# Designing a minibinder for a Comamonas phage tail assembly chaperone

The binder covers a mostly helical surface of a phage tail assembly chaperone from Comamonas, along with neighbouring loops. The target sequence may represent a single domain of the protein. Every structure and every effect on binding here comes from computation, not measurement.

Target sequence: MALKLVFSNTVGIRIKGSINDPAGKPQAFDFGLTCKRLTQAEVGDVMREQDRPAIDFLEEVVQGWSDVKGEDGQPVAFSLEGLRTMCSIPGMALLATRAYLAEVGAKEKN

Starting minibinder, 83 residues: PSPEERAALEAKERRLLSEMELAQENYAYLEGQLAETRRKRREGDTPHLQDYDAELLVMLLGLENLYANFAEELAETRRRLAQ

Structure prediction before any mutation:
């Protein structure tokens, strides 16, 4: 594999928050997504696609995740099906999209 | 810089200028959407409009940060070309 592909255009984002379980207790979440970095032309195209659900955008850009665990506390391997399931939680897709756009604008260290 | 380094810096300068122009166009589009959303909220506010307003603000802040990073890189690239 050429090292240039390893060095190109990805961004890591953290998704943090809490949701209440059925008993009303808050359950914290904190996980990472590894995403490709879009050009401004591509961002512009996404912003102008009025019928494109946020999950379809995330499926195009998300390449992996970290710190995602199942009900048994065991790590869950990344999959696009898993991403869709995670984003079935109300508000999760928008939260991830907001985190992506904020992190794409962050100043790079080094 | 060597001829190879200068060519790479000139290509980077062109890419940065193109990205900055497109980021400005994206920013202007979203500013228009925010102004329209806020006009609609004054006429009759809804939770849906409140959510979209917040989404637009987060996107505008992200573009502002990204533009500042591009401008810093452009300035550095131009300094290296001037050496």
């Amino acid at each position: 594999m050429a090292l240039k592909l390893v060095f190109s255009n990805t961004v890591g984002i953290r998704i943090k928050g809490s949701i209440n379980d059925p008993a009303g207790k808050p359950q914290a979440f904190d996980f990472g997504l590894t995403c490709k970095r879009l050009t401004q032309a591509e961002v512009g195209d996404v912003m102008r696609e009025q019928d494109r659900p946020a999950i379809d955008f995330l499926e195009e850009v998300v390449q992996g995740w970290s710190d995602v665990k199942g009900e048994d506390g065991q790590p869950v391997a990344f999959s696009l099906e898993g991403l869709r399931t995670m984003c079935s939680i109300p508000g999760m897709a928008l939260l991830a999209t907001r985190a992506y756009l904020a992190e794409v604008g962050a100043k790079e260290k080094n | 810089p060597s001829p190879e380094e200068r060519a790479a810096l000139e290509a980077k300068e062109r890419r940065l200028l193109s990205e900055m122009e497109l980021a400005q166009e994206n920013y202007a589009y979203l500013e228009g959407q925010l102004a329209e959303t806020r006009r609609k909220r004054r006429e009759g506010d809804t939770p849906h409009l409140q959510d979209y307003d917040a989404e637009l603000l987060v996107m505008l802040l992200g573009l502002e940060n990204l533009y500042a990073n591009f401008a810093e890189e452009l300035a550095e690239t131009r300094r290296r070309l001037a050496q």

Each candidate is made from the baseline, the best design so far, and compared with it. All changes are in the binder.

1. What does Y29K do in helix 1? The starting design has no reliable placement on the target, so the contacts of its Tyr29 are unknown. Result: The candidate ranks lower. It cannot be placed reliably either, leaving no contacts to explain the difference.

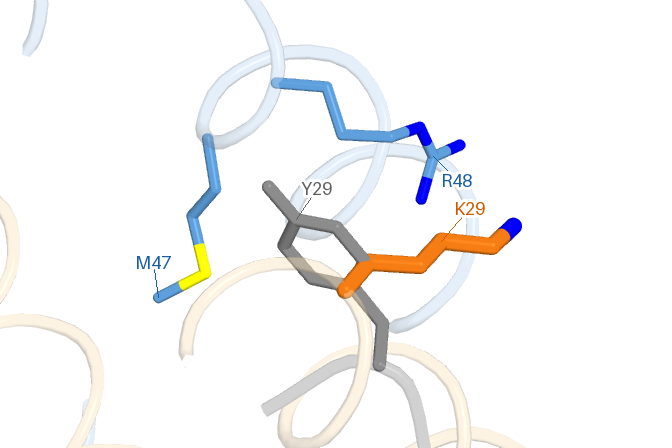
Y29K with target Met47 and Arg48, showing the old side chain in gray, the new one in orange and target residues in blue. In every panel, a dashed line is a polar contact in that particular model; the description keeps to bonds found in a majority of the models.

2. How does L22H fare, also in helix 1, where the contacts of Leu22 are likewise unknown? Result: It comes out far ahead in the prediction and becomes the baseline. The binder now has a defined position, with His22 against target Gln40 and Ala41. A compact, polar ring may suit this partly polar spot better than leucine does.

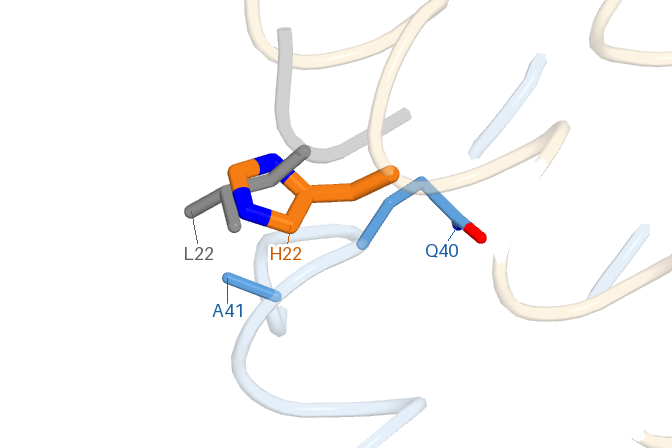
L22H beside target Gln40 and Ala41.

3. Binder Tyr29 now rests against target Arg48. What follows from Y29R? Result: Predicted binding is much weaker, and the binder's placement becomes uncertain. Repulsion from Arg48 is a likely cause, which would also fit the earlier result with lysine.

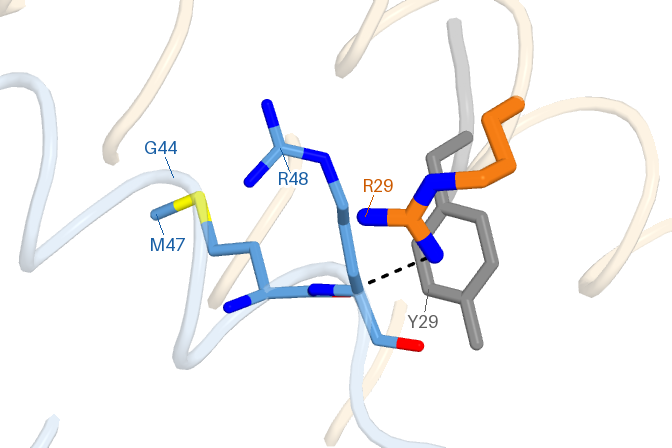
Y29R with target Gly44, Met47 and Arg48.

4. What happens when H22W replaces the histidine lying against target Gln40 and Ala41? Result: The candidate ranks far lower, with no dependable model of the complex. Tryptophan may be too bulky here and, like leucine, too hydrophobic.

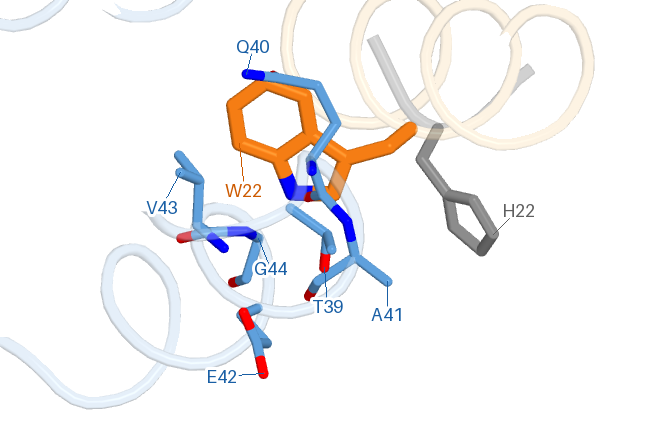
H22W overlaid on the baseline's pose, with target residues Thr39 through Gly44.

5. Binder Tyr29, Tyr52 and Phe70 touch target Arg48, Pro53 and Gly105, respectively. What is the joint effect of Y29F, Y52F and F70D? Result: The set is predicted to destabilize the complex greatly, and no clear binding arrangement remains. Removing the tyrosine hydroxyls or putting a charge where a ring made contact could be responsible, but the effects cannot be separated.

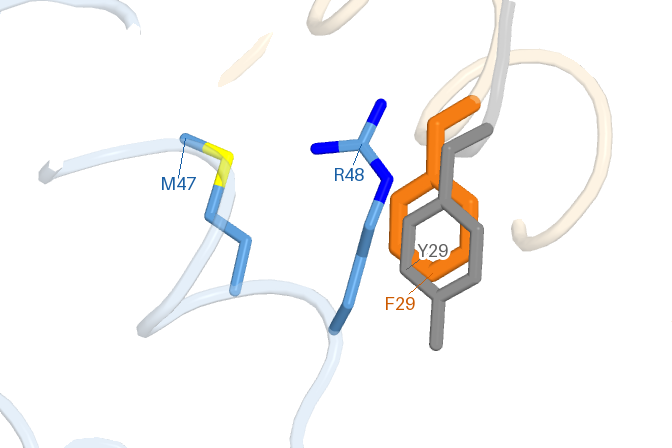
Y29F beside target Met47 and Arg48.

6. The backbone of binder Glu25 hydrogen-bonds to target Arg48. Binder Asn26 hydrogen-bonds to target Gln40 and Arg48 and touches Met47, while binder Met59 meets target Met47, Pro53 and Leu101. How do E25N, N26L and M59G fare together? Result: They come out far behind in the prediction, with the binder's position unresolved. Leucine cannot make asparagine's side-chain hydrogen bonds, and glycine removes packing and tends to loosen helices, so several losses may add up.

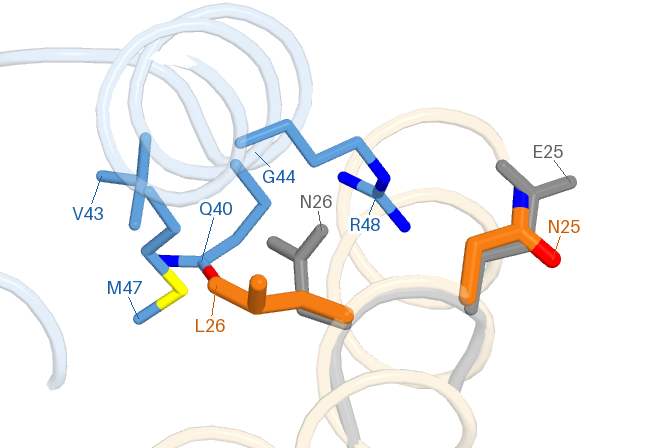
N26L and E25N overlaid on the baseline's pose, near target Gln40, Met47 and Arg48.

7. What about E25R alone, at the residue whose backbone bonds to target Arg48? Result: This change is expected to hurt considerably, and it yields no trustworthy placement. Arginine has the same backbone, so the likelier problem is replacing a negative charge with a positive one near Arg48.

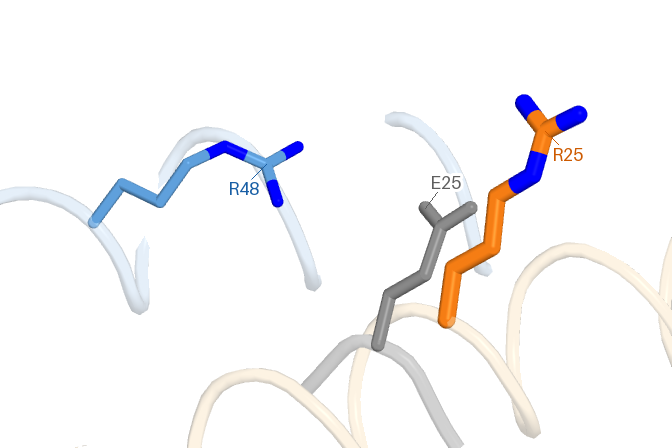
E25R with target Arg48.

8. In helix 2, binder Glu55 forms a salt bridge with target Arg52 and touches Ala54 and Leu94. What does E55F do? Result: Predicted binding is stronger, and the change is carried forward. Phe55 contacts target Met47, Arg52, Pro53, Ala54, Phe57 and Thr97. Covering this largely nonpolar patch with a ring appears to outweigh the lost salt bridge.

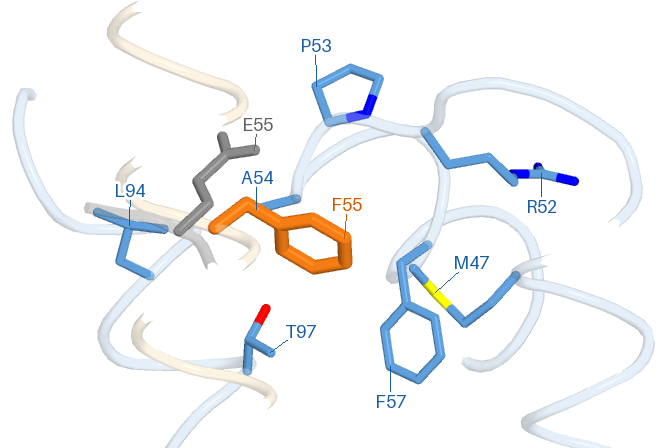
E55F among target Met47, Arg52, Pro53, Ala54, Phe57, Leu94 and Thr97.

9. Binder Leu63 only grazes target Gln40. How does L63F compare? Result: It ranks lower. Phe63 reaches target Gln40, Val43 and Met47, and binder Asn26 gains contact with Met47. However, binder Phe55 loses target Met47 and Arg52, and binder Glu72 stops packing against target Lys107. The larger ring may disturb the fit of other residues.

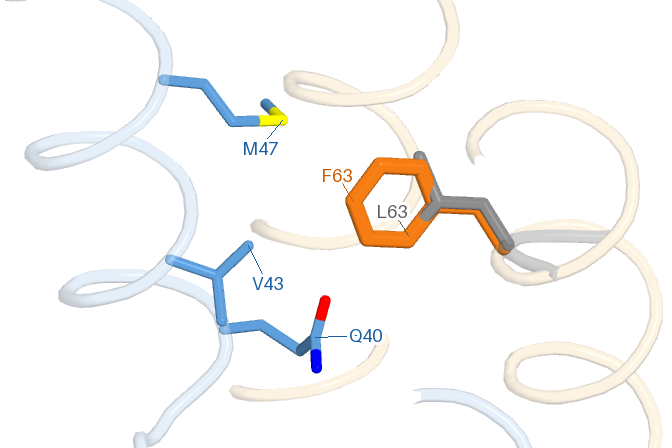
L63F with target Gln40, Val43 and Met47.

10. Binder Leu61 makes no consistent contact with the target. What comes of L61E? Result: The change is predicted to stabilize the complex and joins the baseline. Glu61 forms a salt bridge with target Arg98, so the gain probably comes from giving an idle position a complementary charge.

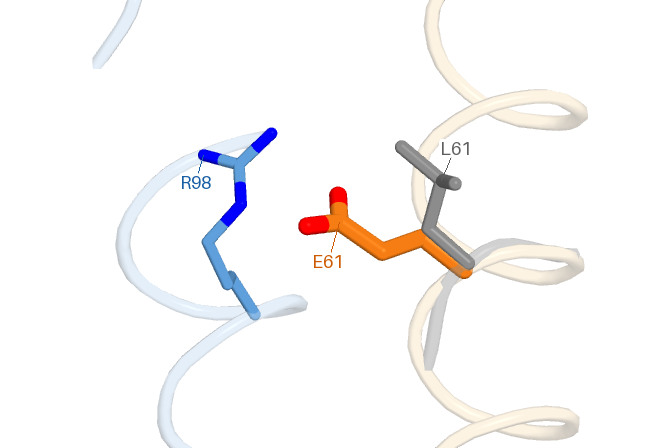
L61E beside target Arg98.

11. Binder Glu73 touches target Lys107 and hydrogen-bonds to the backbone of target Glu108, close to that residue's negative charge. Does E73D matter? Result: The candidate ranks about level, and the baseline stays. The shorter Asp73 only brushes those residues, while binder Lys12 gains contact with Glu108. Lost contact may be offset by reduced repulsion.

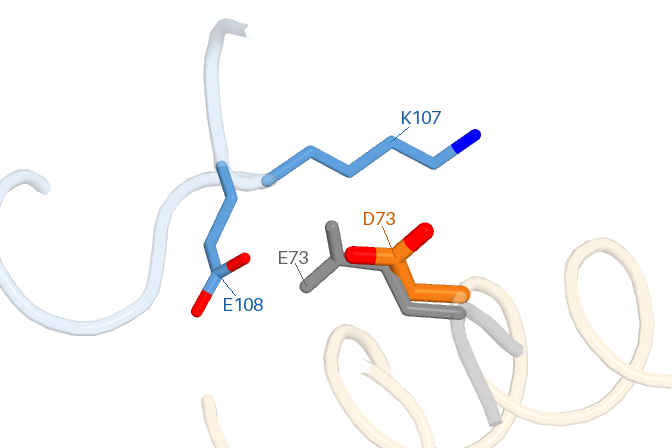
E73D with target Lys107 and Glu108.

12. With Glu61 in the binder and Leu63 still just skimming target Gln40, what does L63F do now? Result: It again comes out behind in the prediction. Phe63 meets target Gln40, Val43 and Met47 as before. Binder Asn26 gains Met47, while binder Phe55 loses it and picks up target Leu94. Crowding around Met47 remains a plausible explanation.

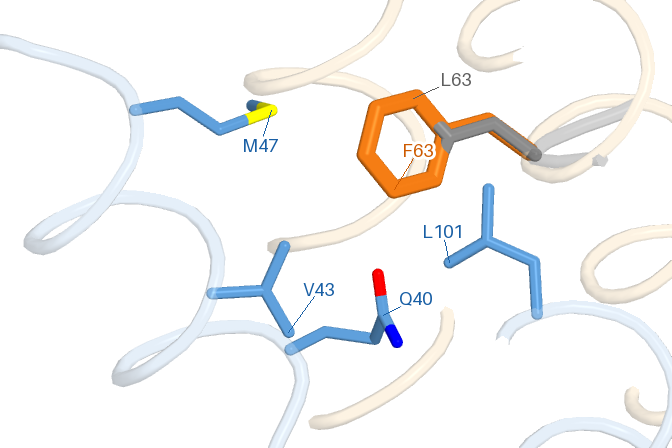
L63F near target Gln40, Val43, Met47 and Leu101.

13. Binder Val58 sits against target Leu94, Thr97 and Arg98. What is the effect of V58S? Result: Predicted binding is far weaker. Ser58 hydrogen-bonds to Arg98 but gives up valine's packing, and target Met47 trades contact with binder Phe55 for binder Asn26. The new bond seems a poor substitute for nonpolar contact.

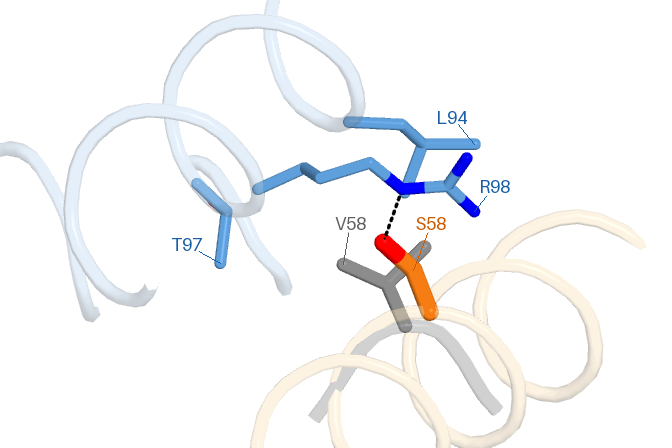
V58S with target Leu94, Thr97 and Arg98.

14. Binder Glu19 touches target Thr39 and Gln40 and hydrogen-bonds to the latter's backbone. Binder Val58 meets target Leu94, Thr97 and Arg98, and binder Leu63 grazes Gln40. How do E19G, V58I and L63V perform together? Result: The candidate ranks much lower. Ile58 and Val63 keep their predecessors' partners, whereas Gly19 retains only faint contact with Gln40. Target Met47 again shifts from binder Phe55 to Asn26. Losing Glu19 is a reasonable suspect, though no candidate isolates it.

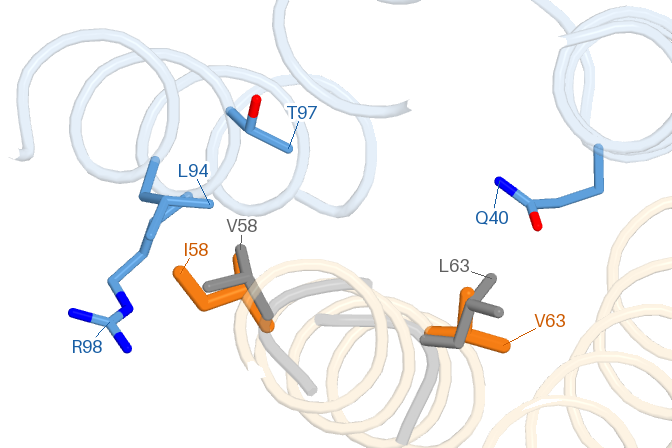
V58I and L63V with target Gln40, Leu94, Thr97 and Arg98.

15. Binder Leu30 touches target Met47, binder Leu63 grazes target Gln40, and binder Leu66 lies against Gln40 and target Gly105. What follows from L30A, L63F and L66A? Result: Together they are expected to help, and all three are kept. Phe63 contacts target Val43 and Met47, Ala30 scarcely reaches Met47, and Ala66 retains Gly105. Binder Asn26 and Tyr29 gain Met47, and binder Ala54 gains target Leu94. The losses include a hydrogen bond from Asn26 to Gln40 and binder Phe55's contact with Met47. The alanines may make room for a ring that ranks lower on its own, though their separate roles are untested.

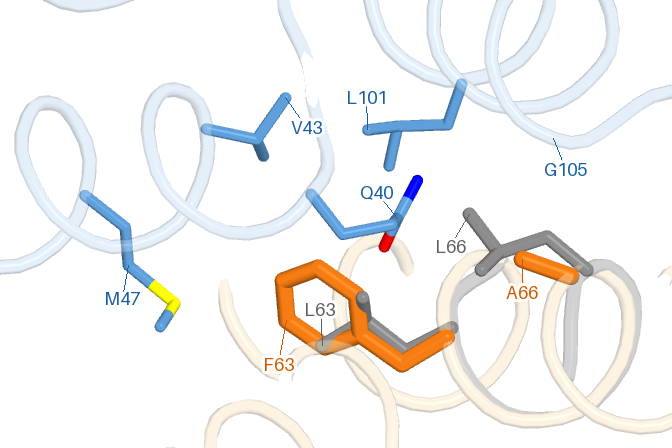
L66A and L63F with target Gln40, Val43, Met47, Leu101 and Gly105.

16. Binder Asn26 hydrogen-bonds to target Arg48 and the Gln40 backbone and touches Met47. Binder Met59 meets target Met47, Phe57 and Leu101, while binder Asn69 bonds to the backbone of target Gly105 and touches Lys107. What do N26H, M59V and N69H do? Result: They come out far behind in the prediction. His26 touches only target Gly44, Val59 keeps only Met47, and His69 moves to target Ala106. Binder Glu72 also loses its salt bridge with Lys107. These combined losses probably outweigh new contacts elsewhere, such as binder Phe70 with target Lys107 and Glu108.

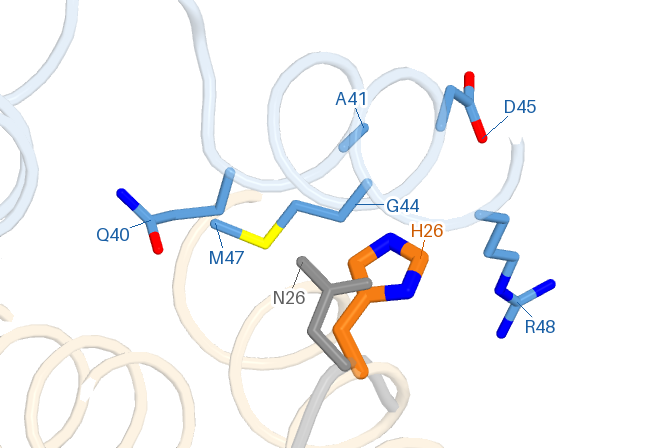
N26H near target Gln40, Gly44, Met47 and Arg48.

17. Binder Glu73 touches target Lys107 and the like-charged Glu108, bonding to the latter's backbone. What does E73A do? Result: Predicted binding is essentially unchanged, so Glu73 stays. Ala73 keeps only the Lys107 contact. As with aspartate, relief from repulsion may balance the lost hydrogen bond.

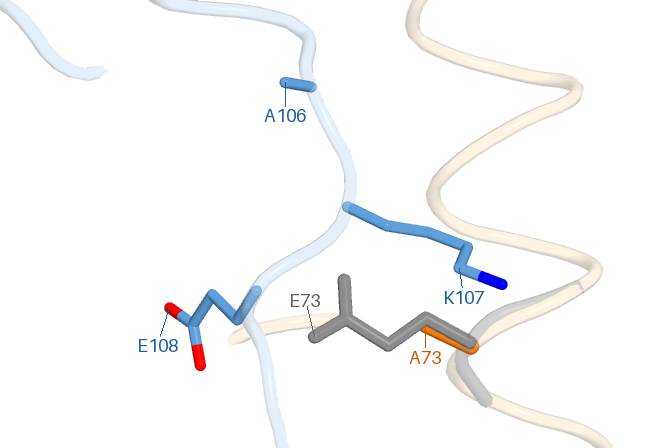
E73A with target Ala106, Lys107 and Glu108.

The best design carries L22H, L30A, E55F, L61E, L63F and L66A. It ranks far higher than the start, and its interface is predicted with confidence.

Final sequence: PSPEERAALEAKERRLLSEMEHAQENYAYAEGQLAETRRKRREGDTPHLQDYDAFLLVMLEGFENAYANFAEELAETRRRLAQ

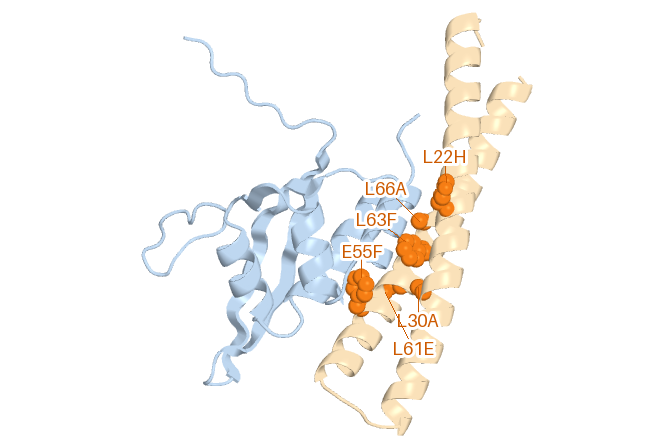
The final complex, with the target pale blue, the binder pale orange and side chains that differ from the start as orange spheres.

Against this target, the predictions favor a nonpolar centre on binder helix 2. Aromatic Phe55 covers target Pro53, Ala54 and Phe57. Binder Val58 supplies compact hydrophobic contact with target Leu94, Thr97 and Arg98, and the binder's long Met59 reaches target Met47, Phe57 and Leu101. Phenylalanine at binder position 63 is favored only in the candidate with alanines at 30 and 66.

Around that centre, they favor polar partners. On helix 1, Glu19 and a modestly sized His22 meet the region of target Gln40, while binder Asn26 hydrogen-bonds to target Arg48 and binder Tyr29 lies against it. On helix 2, Glu61 and Glu72 pair with target Arg98 and Lys107, and binder Asn69 and Phe70 meet target Gly105. Binder position 73 tolerates shorter side chains. Support for binder positions 19, 26, 59, 69 and 70 comes only from contacts and combined changes, and for 72 from contacts alone.

The predictions argue against positive charge at binder positions 25 and 29, leucine or tryptophan at 22, serine at 58, and a ring at 63 while both nearby leucines remain.